A binder for this site on the YHS domain protein from Flavobacteriaceae has to match a surface made mostly of loops, where aromatic rings lie among charged side chains and exposed backbone. It must cover the rings without stranding the polar groups beside them. The binder here is a nanobody, numbered sequentially along its chain, as is the target. All structures and changes in binding come from computation, with none measured experimentally.

Target sequence: MWMSFEFYGQQEAIYNEQNGFIAKGYDVVSYFEKKPEKGIFNFKVNYKGAHLMFSSQVHLELFNSDPEKYFPQYGGWCAYAMAVSGQKVHVNPKTYEIRDAKLYLFYNRYFDNTYSKWLNENPEKLGLQADKYWDQIKNSL

Starting nanobody: QVQLVESGGGLVQAGGSLRLSCAASGSTSSIYAMGWYRQAPGKQRELVAAIFSDGSTNYADSVKGRFTLSRDNAKNTVYLQMNSLKPEDTAVYYCNVSGISEYWGQGTQVTVSS

The predicted pose of the binder on its target:
């Protein structure tokens, strides 16, 4: 049987690119200033196959100087869903947390605010669980 | 890719009932939530109800007690049972799926006559 075309071996995206960009095109540096802003098309980068936009040249240069500092945890997927089941779930780019100098993004829709659940259910423990699931996903590549 | 097929809309008198369905197919193992939005003429699209992968449900206050969202045994079809319908419920109802991505149905018209 030779039906091994792209649909058969098609791999789910490793990084969360909503509308083609990490964090749905929000400037990942701006989160660390506690003022998340949408990026603009003029300030784009490709980092390890993931596309990002920034709101300024300064932020673009900051990202390039230390990309792993600003790149969101778990490829930009919802941290809560990753913690509880290892599931990749898209995010609301306005629902976020900076914790231990790391950016976490969250699903927040249908009256289901997973950032609130994260805070209520021990974020340090959930972070360790999400780290474990995310390592499994990365290692299964 | 997830494909959505909606059905069950129509015309009903106030106080009546309708049952909407939305069947999802394709890459359905990635579904986190399924639900319904509605949009009345000249109004913004608003959330009605959603059911999550763990079986829990959330409802807009305007429909609590009148609308019930359920999922069949296959977990790829959701039903919106709409009871005690009011003219204010008149809208196009859109199925929505969230997970890795977001998908919308084409909508089904619900019209409640006074």
């Amino acid at each position: 049987m030779w039906m091994s075309f792209e649909f058969y071996g098609q791999q789910e995206a490793i990084y969360n690119e909503q509308n083609g960009f990490i964090a749905k095109g929000y400037d990942v540096v701006s989160y660390f200033e506690k003022k998340p802003e949408k990026g603009i098309f003029n300030f784009k980068v490709n980092y390890k196959g993931a596309h990002l936009m920034f709101s300024s040249q300064v932020h673009l240069e900051l990202f390039n100087s230390d990309p792993e500092k600003y790149f969101p945890q778990y490829g930009g997927w919802c941290a809560y869903a990753m913690a509880v089941s290892g599931q990749k779930v898209h995010v609301n780019p306005k629902t976020y947390e900076i914790r231990d100098a790391k950016l976490y993004l969250f699903y927040n829709r249908y009256f289901d605010n997973t950032y609130s659940k994260w805070l209520n259910e021990n974020p340090e423990k959930l972070g360790l669980q999400a780290d474990k699931y995310w390592d499994q996903i990365k290692n299964s590549l | 890719q997830v494909q959505l097929v909606e059905s069950g809309g129509g015309l009903v008198q106030a106080g009546g009932s309708l049952r909407l369905s939305c069947a999802a197919s394709g890459s359905t193992s990635s579904i986190y939530a399924m639900g319904w939005y509605r949009q009345a003429p000249g109004k913004q699209r608003e959330l009605v109800a959603a059911i999550f992968s763990d079986g829990s449900t959330n409802y807009a206050d305007s429909v609590k007690g009148r609308f019930t969202l359920s999922r069949d045994n296959a977990k790829n079809t959701v039903y919106l049972q709409m009871n005690s319908l009011k003219p204010e419920d008149t809208a196009v109802y859109y199925c929505n799926v969230s997970g890795i991505s977001e998908y919308w149905g084409q909508g089904t018209q619900v019209t409640v006559s006074s």

In the starting model, the binder's CDR1 meets target Gln87, Val89, Tyr107 and Asp112, while CDR2 and the framework cover Tyr110 and Phe111. CDR3 reaches Trp77, Lys88, His90 and Arg109. Each variant is compared with the parent, the best design up to that point.

The CDR3 replacement p.Ile100Ala improves predicted binding. Isoleucine packs against target Glu12, Trp77 and Lys88, whereas alanine keeps only the Trp77 packing and adds a backbone hydrogen bond with Lys88. The smaller side chain probably lets the two main chains approach. This variant becomes the parent.

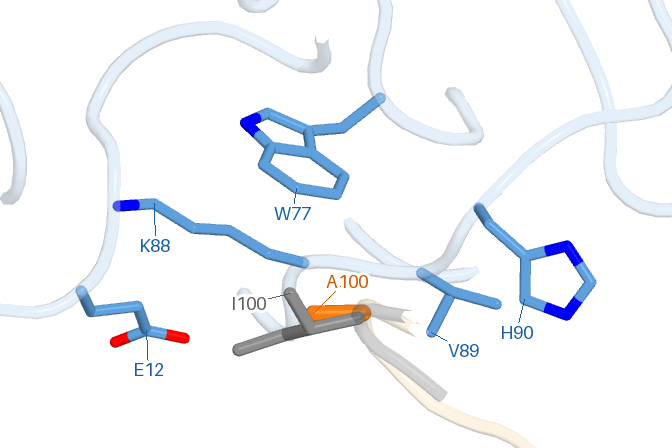
Binder p.Ile100Ala near target Glu12, Trp77 and Lys88, with the old side chain gray, the new one orange and target residues blue. Each close-up shows one of several predicted models, with close polar atoms joined by dashes; some don't hold up in repeat predictions, and the text doesn't count them.

With p.Asn58Glu in CDR2 and p.Ala100Gly, p.Ser101Asn and p.Glu102Asp in CDR3, computed binding goes down. The pose shifts, and Glu58 packs on target Phe111 instead of hydrogen bonding to its backbone. Gly100 has no methyl group to offer Trp77, although Asp102 keeps the salt bridge to Arg109. Either loss could contribute, and the parent stays.

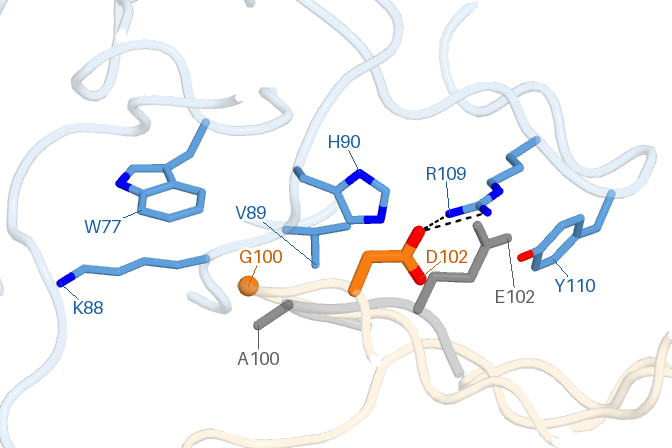
Binder p.Ala100Gly and p.Glu102Asp near target Trp77, Lys88 and Arg109.

Combining p.Ser29Gly and p.Tyr32Asp in CDR1 with p.Ala100His and p.Glu102Asp greatly reduces predicted binding. No reliable pose emerges. In the parent, Tyr32 lies against target Val89 and Tyr107 and hydrogen bonds to Asp112. An aspartate there would remove the ring and put like charges together, a plausible but unisolated cause.

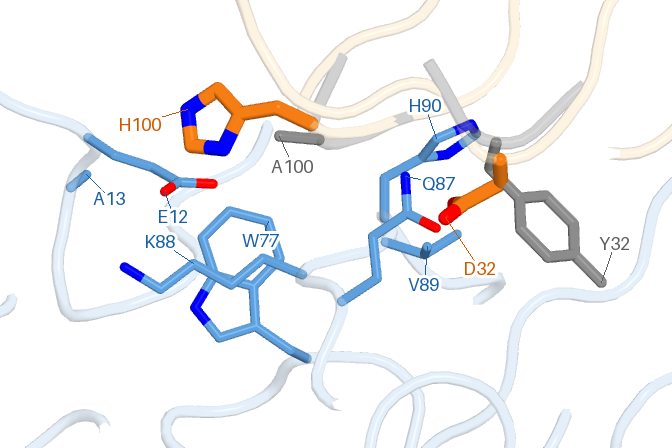
Binder p.Tyr32Asp and p.Ala100His, overlaid on the parent's pose, near target Trp77, Gln87 and Val89.

On its own, p.Asn58Tyr is computed to be unfavorable. The ring packs on target Phe111 but gives up the hydrogen bond to its backbone. As the pose shifts, binder Leu47 loses Phe111, which apparently outweighs a new salt bridge from binder Asp54 to target Lys117. The parent keeps Asn58.

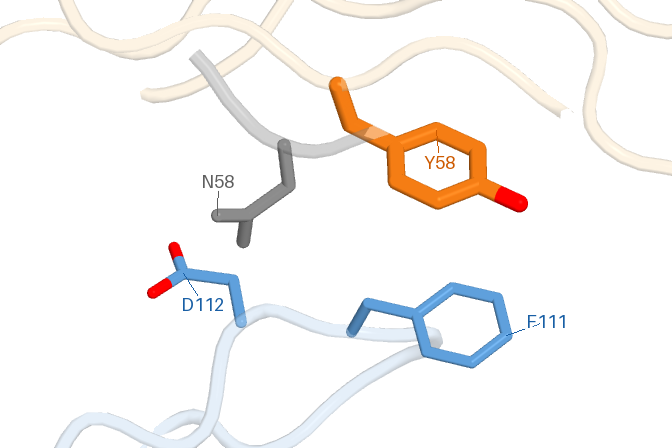
Binder p.Asn58Tyr near target Phe111 and Asp112.

For p.Phe52Gln in CDR2 with p.Ser98Ile, p.Gly99Phe and p.Ala100Trp in CDR3, computed binding goes down sharply. The model finds no convincing placement. Bulky side chains may crowd the stretch whose backbone pairs with target His90 and Lys88, though the Phe52 ring that packs on Asp112 is also removed.

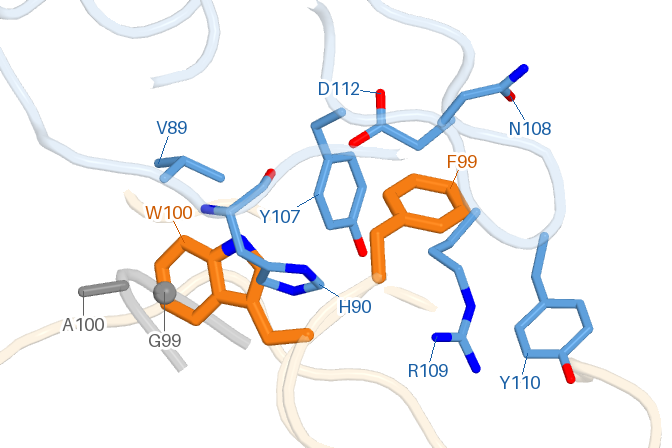
Binder p.Gly99Phe and p.Ala100Trp, overlaid on the parent's pose, near target Val89, His90 and Tyr107.

Predicted binding is improved by p.Ser27Leu and p.Ser30Arg in CDR1 together with p.Phe52Tyr and p.Glu102Asp. Arg30 retains serine's backbone hydrogen bond to target Gln87, and its long side chain also packs on that residue and bonds to the Gly86 backbone. Leu27 grazes Phe7, while Tyr52 and Asp102 preserve their predecessors' contacts. The pose shifts, and binder Asn96 bonds to target Arg109. The wider reach of CDR1 may explain the gain, but no replacement is isolated. All four are carried forward.

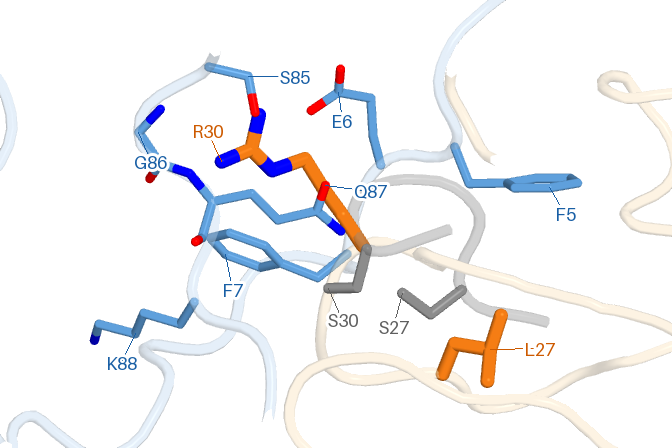
Binder p.Ser27Leu and p.Ser30Arg near target Phe7, Gly86 and Gln87.

The CDR2 replacement p.Ile51Met reduces predicted binding. Branched isoleucine packs on target Trp2, whereas the more flexible methionine makes no lasting contact. A new hydrogen bond from binder Ser29 to target Glu12 seems not to compensate, and Ile51 stays.

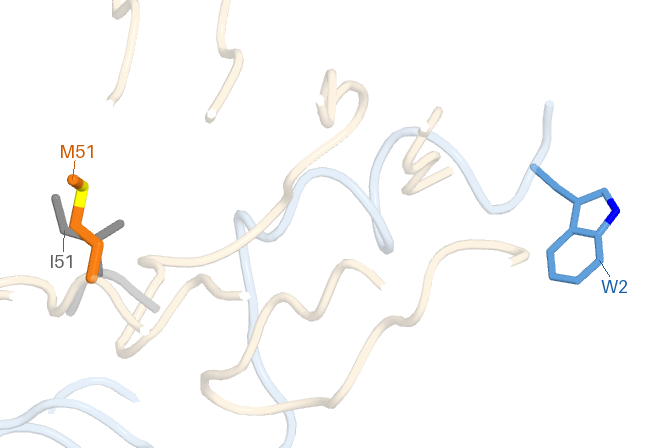
Binder p.Ile51Met near target Trp2.

With p.Tyr52Leu, p.Asn58Tyr, p.Ser98Glu and p.Asp102Glu, computed binding goes up. Ser98 already hydrogen bonds to target His90 and Arg109, but Glu98 forms a salt bridge with Arg109 and both packs on and bonds to His90 and Tyr107. Glu102 keeps its own bridge to Arg109 and now reaches His90. In a shifted pose, binder Leu52, Ala33 and Ala50 join the packing on target Phe111, and Tyr58 covers both Phe111 and Tyr110. Binder Tyr32 gains target Gln87, while Ile31, Tyr37 and Asn96 lose contacts. Tyr58 was unfavorable alone in an earlier parent, so it either depends on this context or is offset by its partners. This variant becomes the parent.

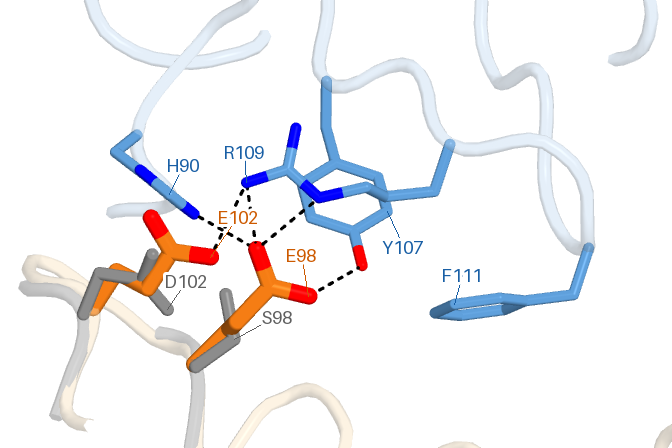
Binder p.Ser98Glu and p.Asp102Glu near target His90, Tyr107 and Arg109.

The set p.Ser29Leu, p.Tyr32Ala, p.Leu52Gln and p.Asp54Val is computed to be strongly unfavorable. Its pose is uncertain. Alanine cannot fill the space of Tyr32, and glutamine puts a polar group where Leu52 meets target Phe111, so nonpolar packing is probably lost on both CDR1 and CDR2.

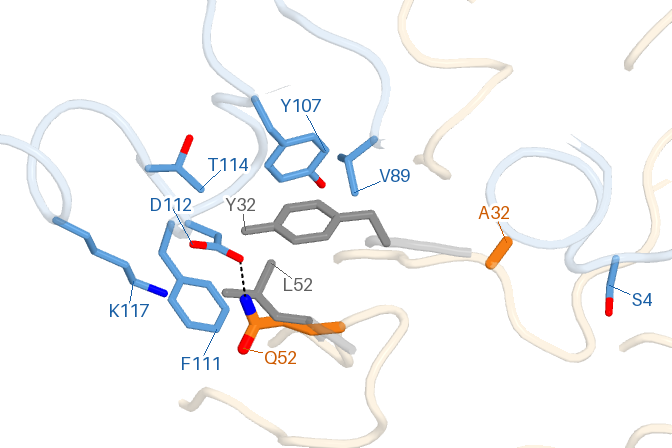
Binder p.Tyr32Ala and p.Leu52Gln near target Val89, Tyr107, Phe111 and Asp112.

Predicted binding is greatly reduced with p.Thr28Asp, p.Tyr32Arg, p.Asp54Met and p.Ala100Tyr. No dependable complex is modelled. Arginine could in principle pair with target Asp112, but it lacks the aromatic face that Tyr32 presents to Val89 and Tyr107. Tyr100 may also be too large beside Trp77.

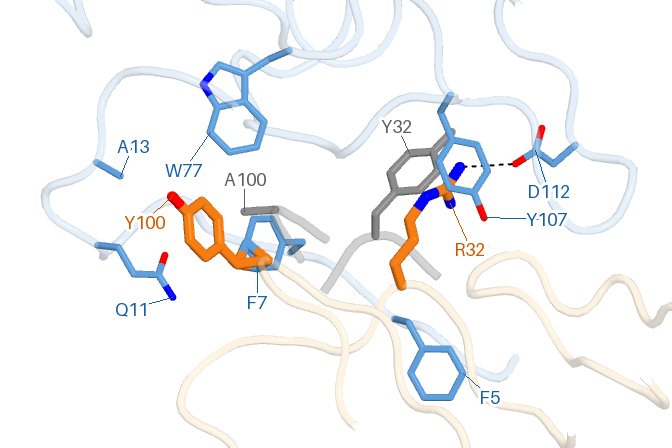
Binder p.Tyr32Arg and p.Ala100Tyr near target Trp77, Tyr107 and Asp112.

Under p.Tyr32Val, p.Tyr58Phe, p.Gly99Arg and p.Ala100Leu, computed binding goes down steeply. The binder has no settled position. Valine cannot supply the hydrogen bond to target Asp112, and the larger CDR3 residues may obstruct backbone pairing with Lys88 and His90. These effects cannot be separated.

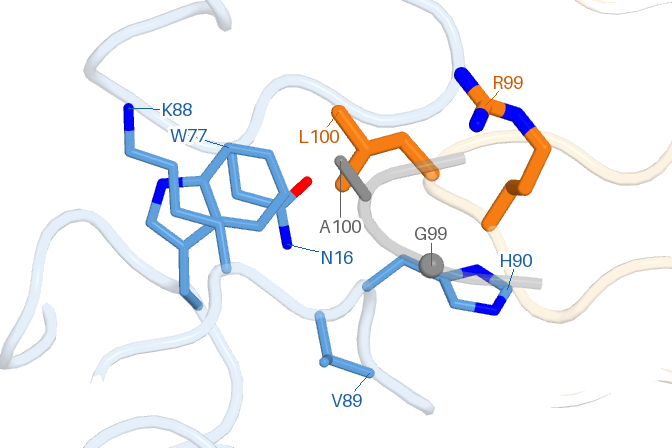
Binder p.Gly99Arg and p.Ala100Leu, overlaid on the parent's pose, near target Trp77, Lys88 and His90.

The combination of p.Ser29Thr, p.Tyr32Arg, p.Leu52Tyr and p.Asp54Glu brings a large reduction in predicted binding. Again the pose is unresolved. The replacements at 29 and 54 are conservative, and Tyr52 belonged to an earlier parent, so suspicion falls mainly on the loss of Tyr32 and its packing on target Val89 and Tyr107.

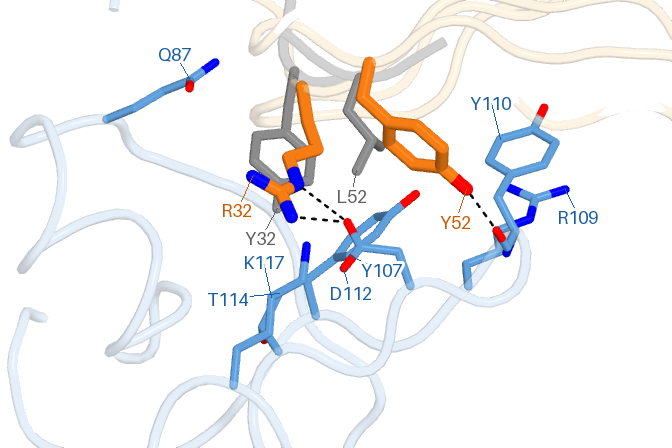
Binder p.Tyr32Arg and p.Leu52Tyr near target Gln87, Tyr107 and Asp112.

The CDR1 replacement p.Thr28Ile is computed to be unfavorable. Isoleucine keeps threonine's packing on target Gln10 and adds Glu12, so lost contacts do not explain the result. A purely nonpolar side chain may suit these polar neighbors poorly. The parent keeps Thr28.

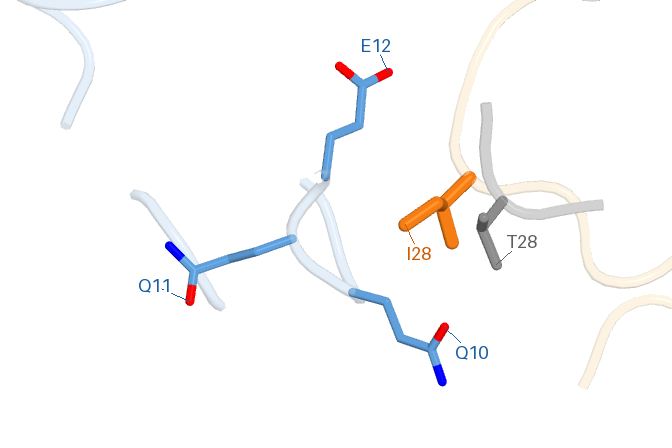
Binder p.Thr28Ile near target Gln10 and Glu12.

With p.Glu98Tyr alone, predicted binding is greatly reduced. No trustworthy pose remains. Glutamate ties together target His90, Tyr107 and Arg109, whereas tyrosine is neutral and bulkier. Since neutral serine served in earlier parents, crowding may matter as well as the missing charge.

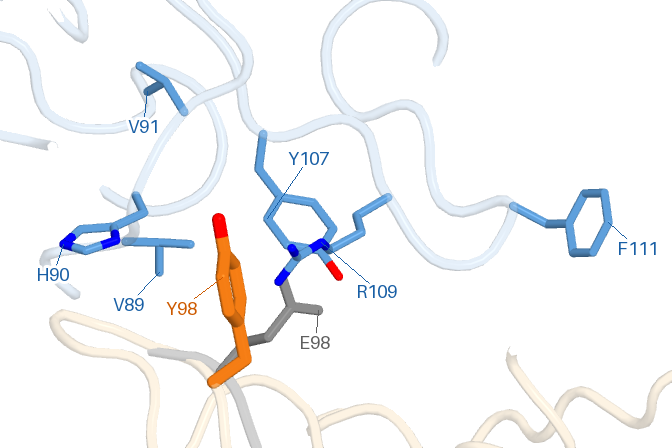
Binder p.Glu98Tyr near target His90, Tyr107 and Arg109.

For p.Tyr32His, computed binding goes down by a wide margin. Histidine still packs on target Val89 and Tyr107 and bonds to Asp112, but it no longer meets Gln87. Binder Ala33 loses target Phe111 and binder Glu102 loses His90, while other contacts form at Arg109 and Tyr110. These changes only partly explain so large an effect, which suggests that the full tyrosine ring helps seat the binder. Tyr32 stays.

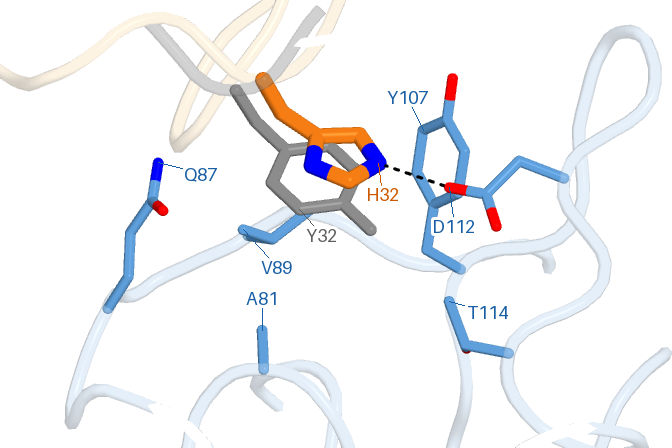
Binder p.Tyr32His near target Gln87, Val89, Tyr107 and Asp112.

Introducing p.Gly99Tyr reduces predicted binding. The backbone hydrogen bond with target His90 survives, but the ring gains no contact. Binder Arg30 loses its bond to target Gly86, and Tyr32 leaves Gln87, suggesting that added bulk in CDR3 disturbs CDR1. The parent is retained.

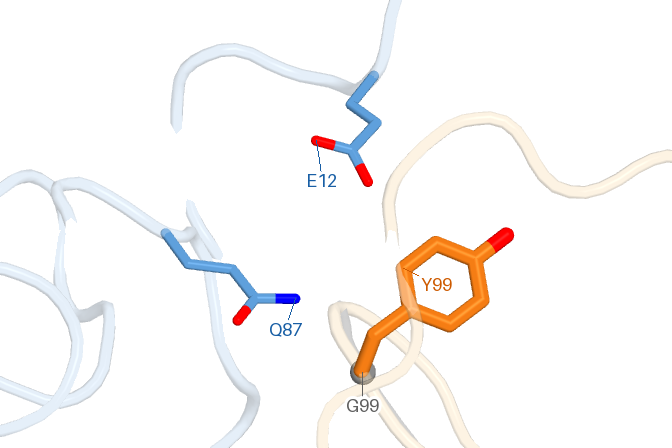
Binder p.Gly99Tyr near target Glu12 and Gln87.

The best design overall is this parent, which carries p.Ser27Leu, p.Ser30Arg, p.Phe52Leu, p.Asn58Tyr, p.Ser98Glu and p.Ile100Ala, with position 102 back at glutamate. Its interface is modelled with confidence, and its predicted binding is greatly improved over the start.

Final nanobody: QVQLVESGGGLVQAGGSLRLSCAASGLTSRIYAMGWYRQAPGKQRELVAAILSDGSTYYADSVKGRFTLSRDNAKNTVYLQMNSLKPEDTAVYYCNVEGASEYWGQGTQVTVSS

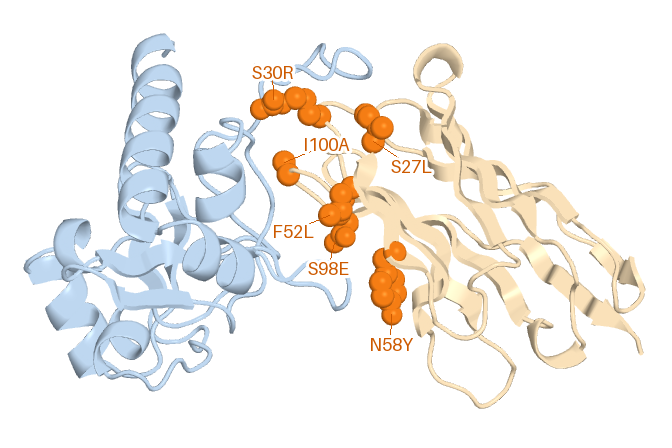
The whole final complex, with the target pale blue, the binder pale orange and the side chains that differ from the start as orange spheres.

Against this target, the predictions favor tyrosine at binder position 32, spanning target Gln87, Val89, Tyr107 and Asp112. In CDR3 they favor glutamate at 98 and an acid at 102 facing target Arg109, with small residues at 99 and 100 where the backbone pairs with His90 and Lys88. Single replacements also support keeping Thr28 and Ile51. Binder Leu52 and Tyr58 around target Phe111, and Leu27 and Arg30 toward Phe7 and Gln87, are supported only in combination. The predictions argue against replacing Tyr32, placing an aromatic ring at 98, enlarging 99 or 100, and making 28 purely nonpolar.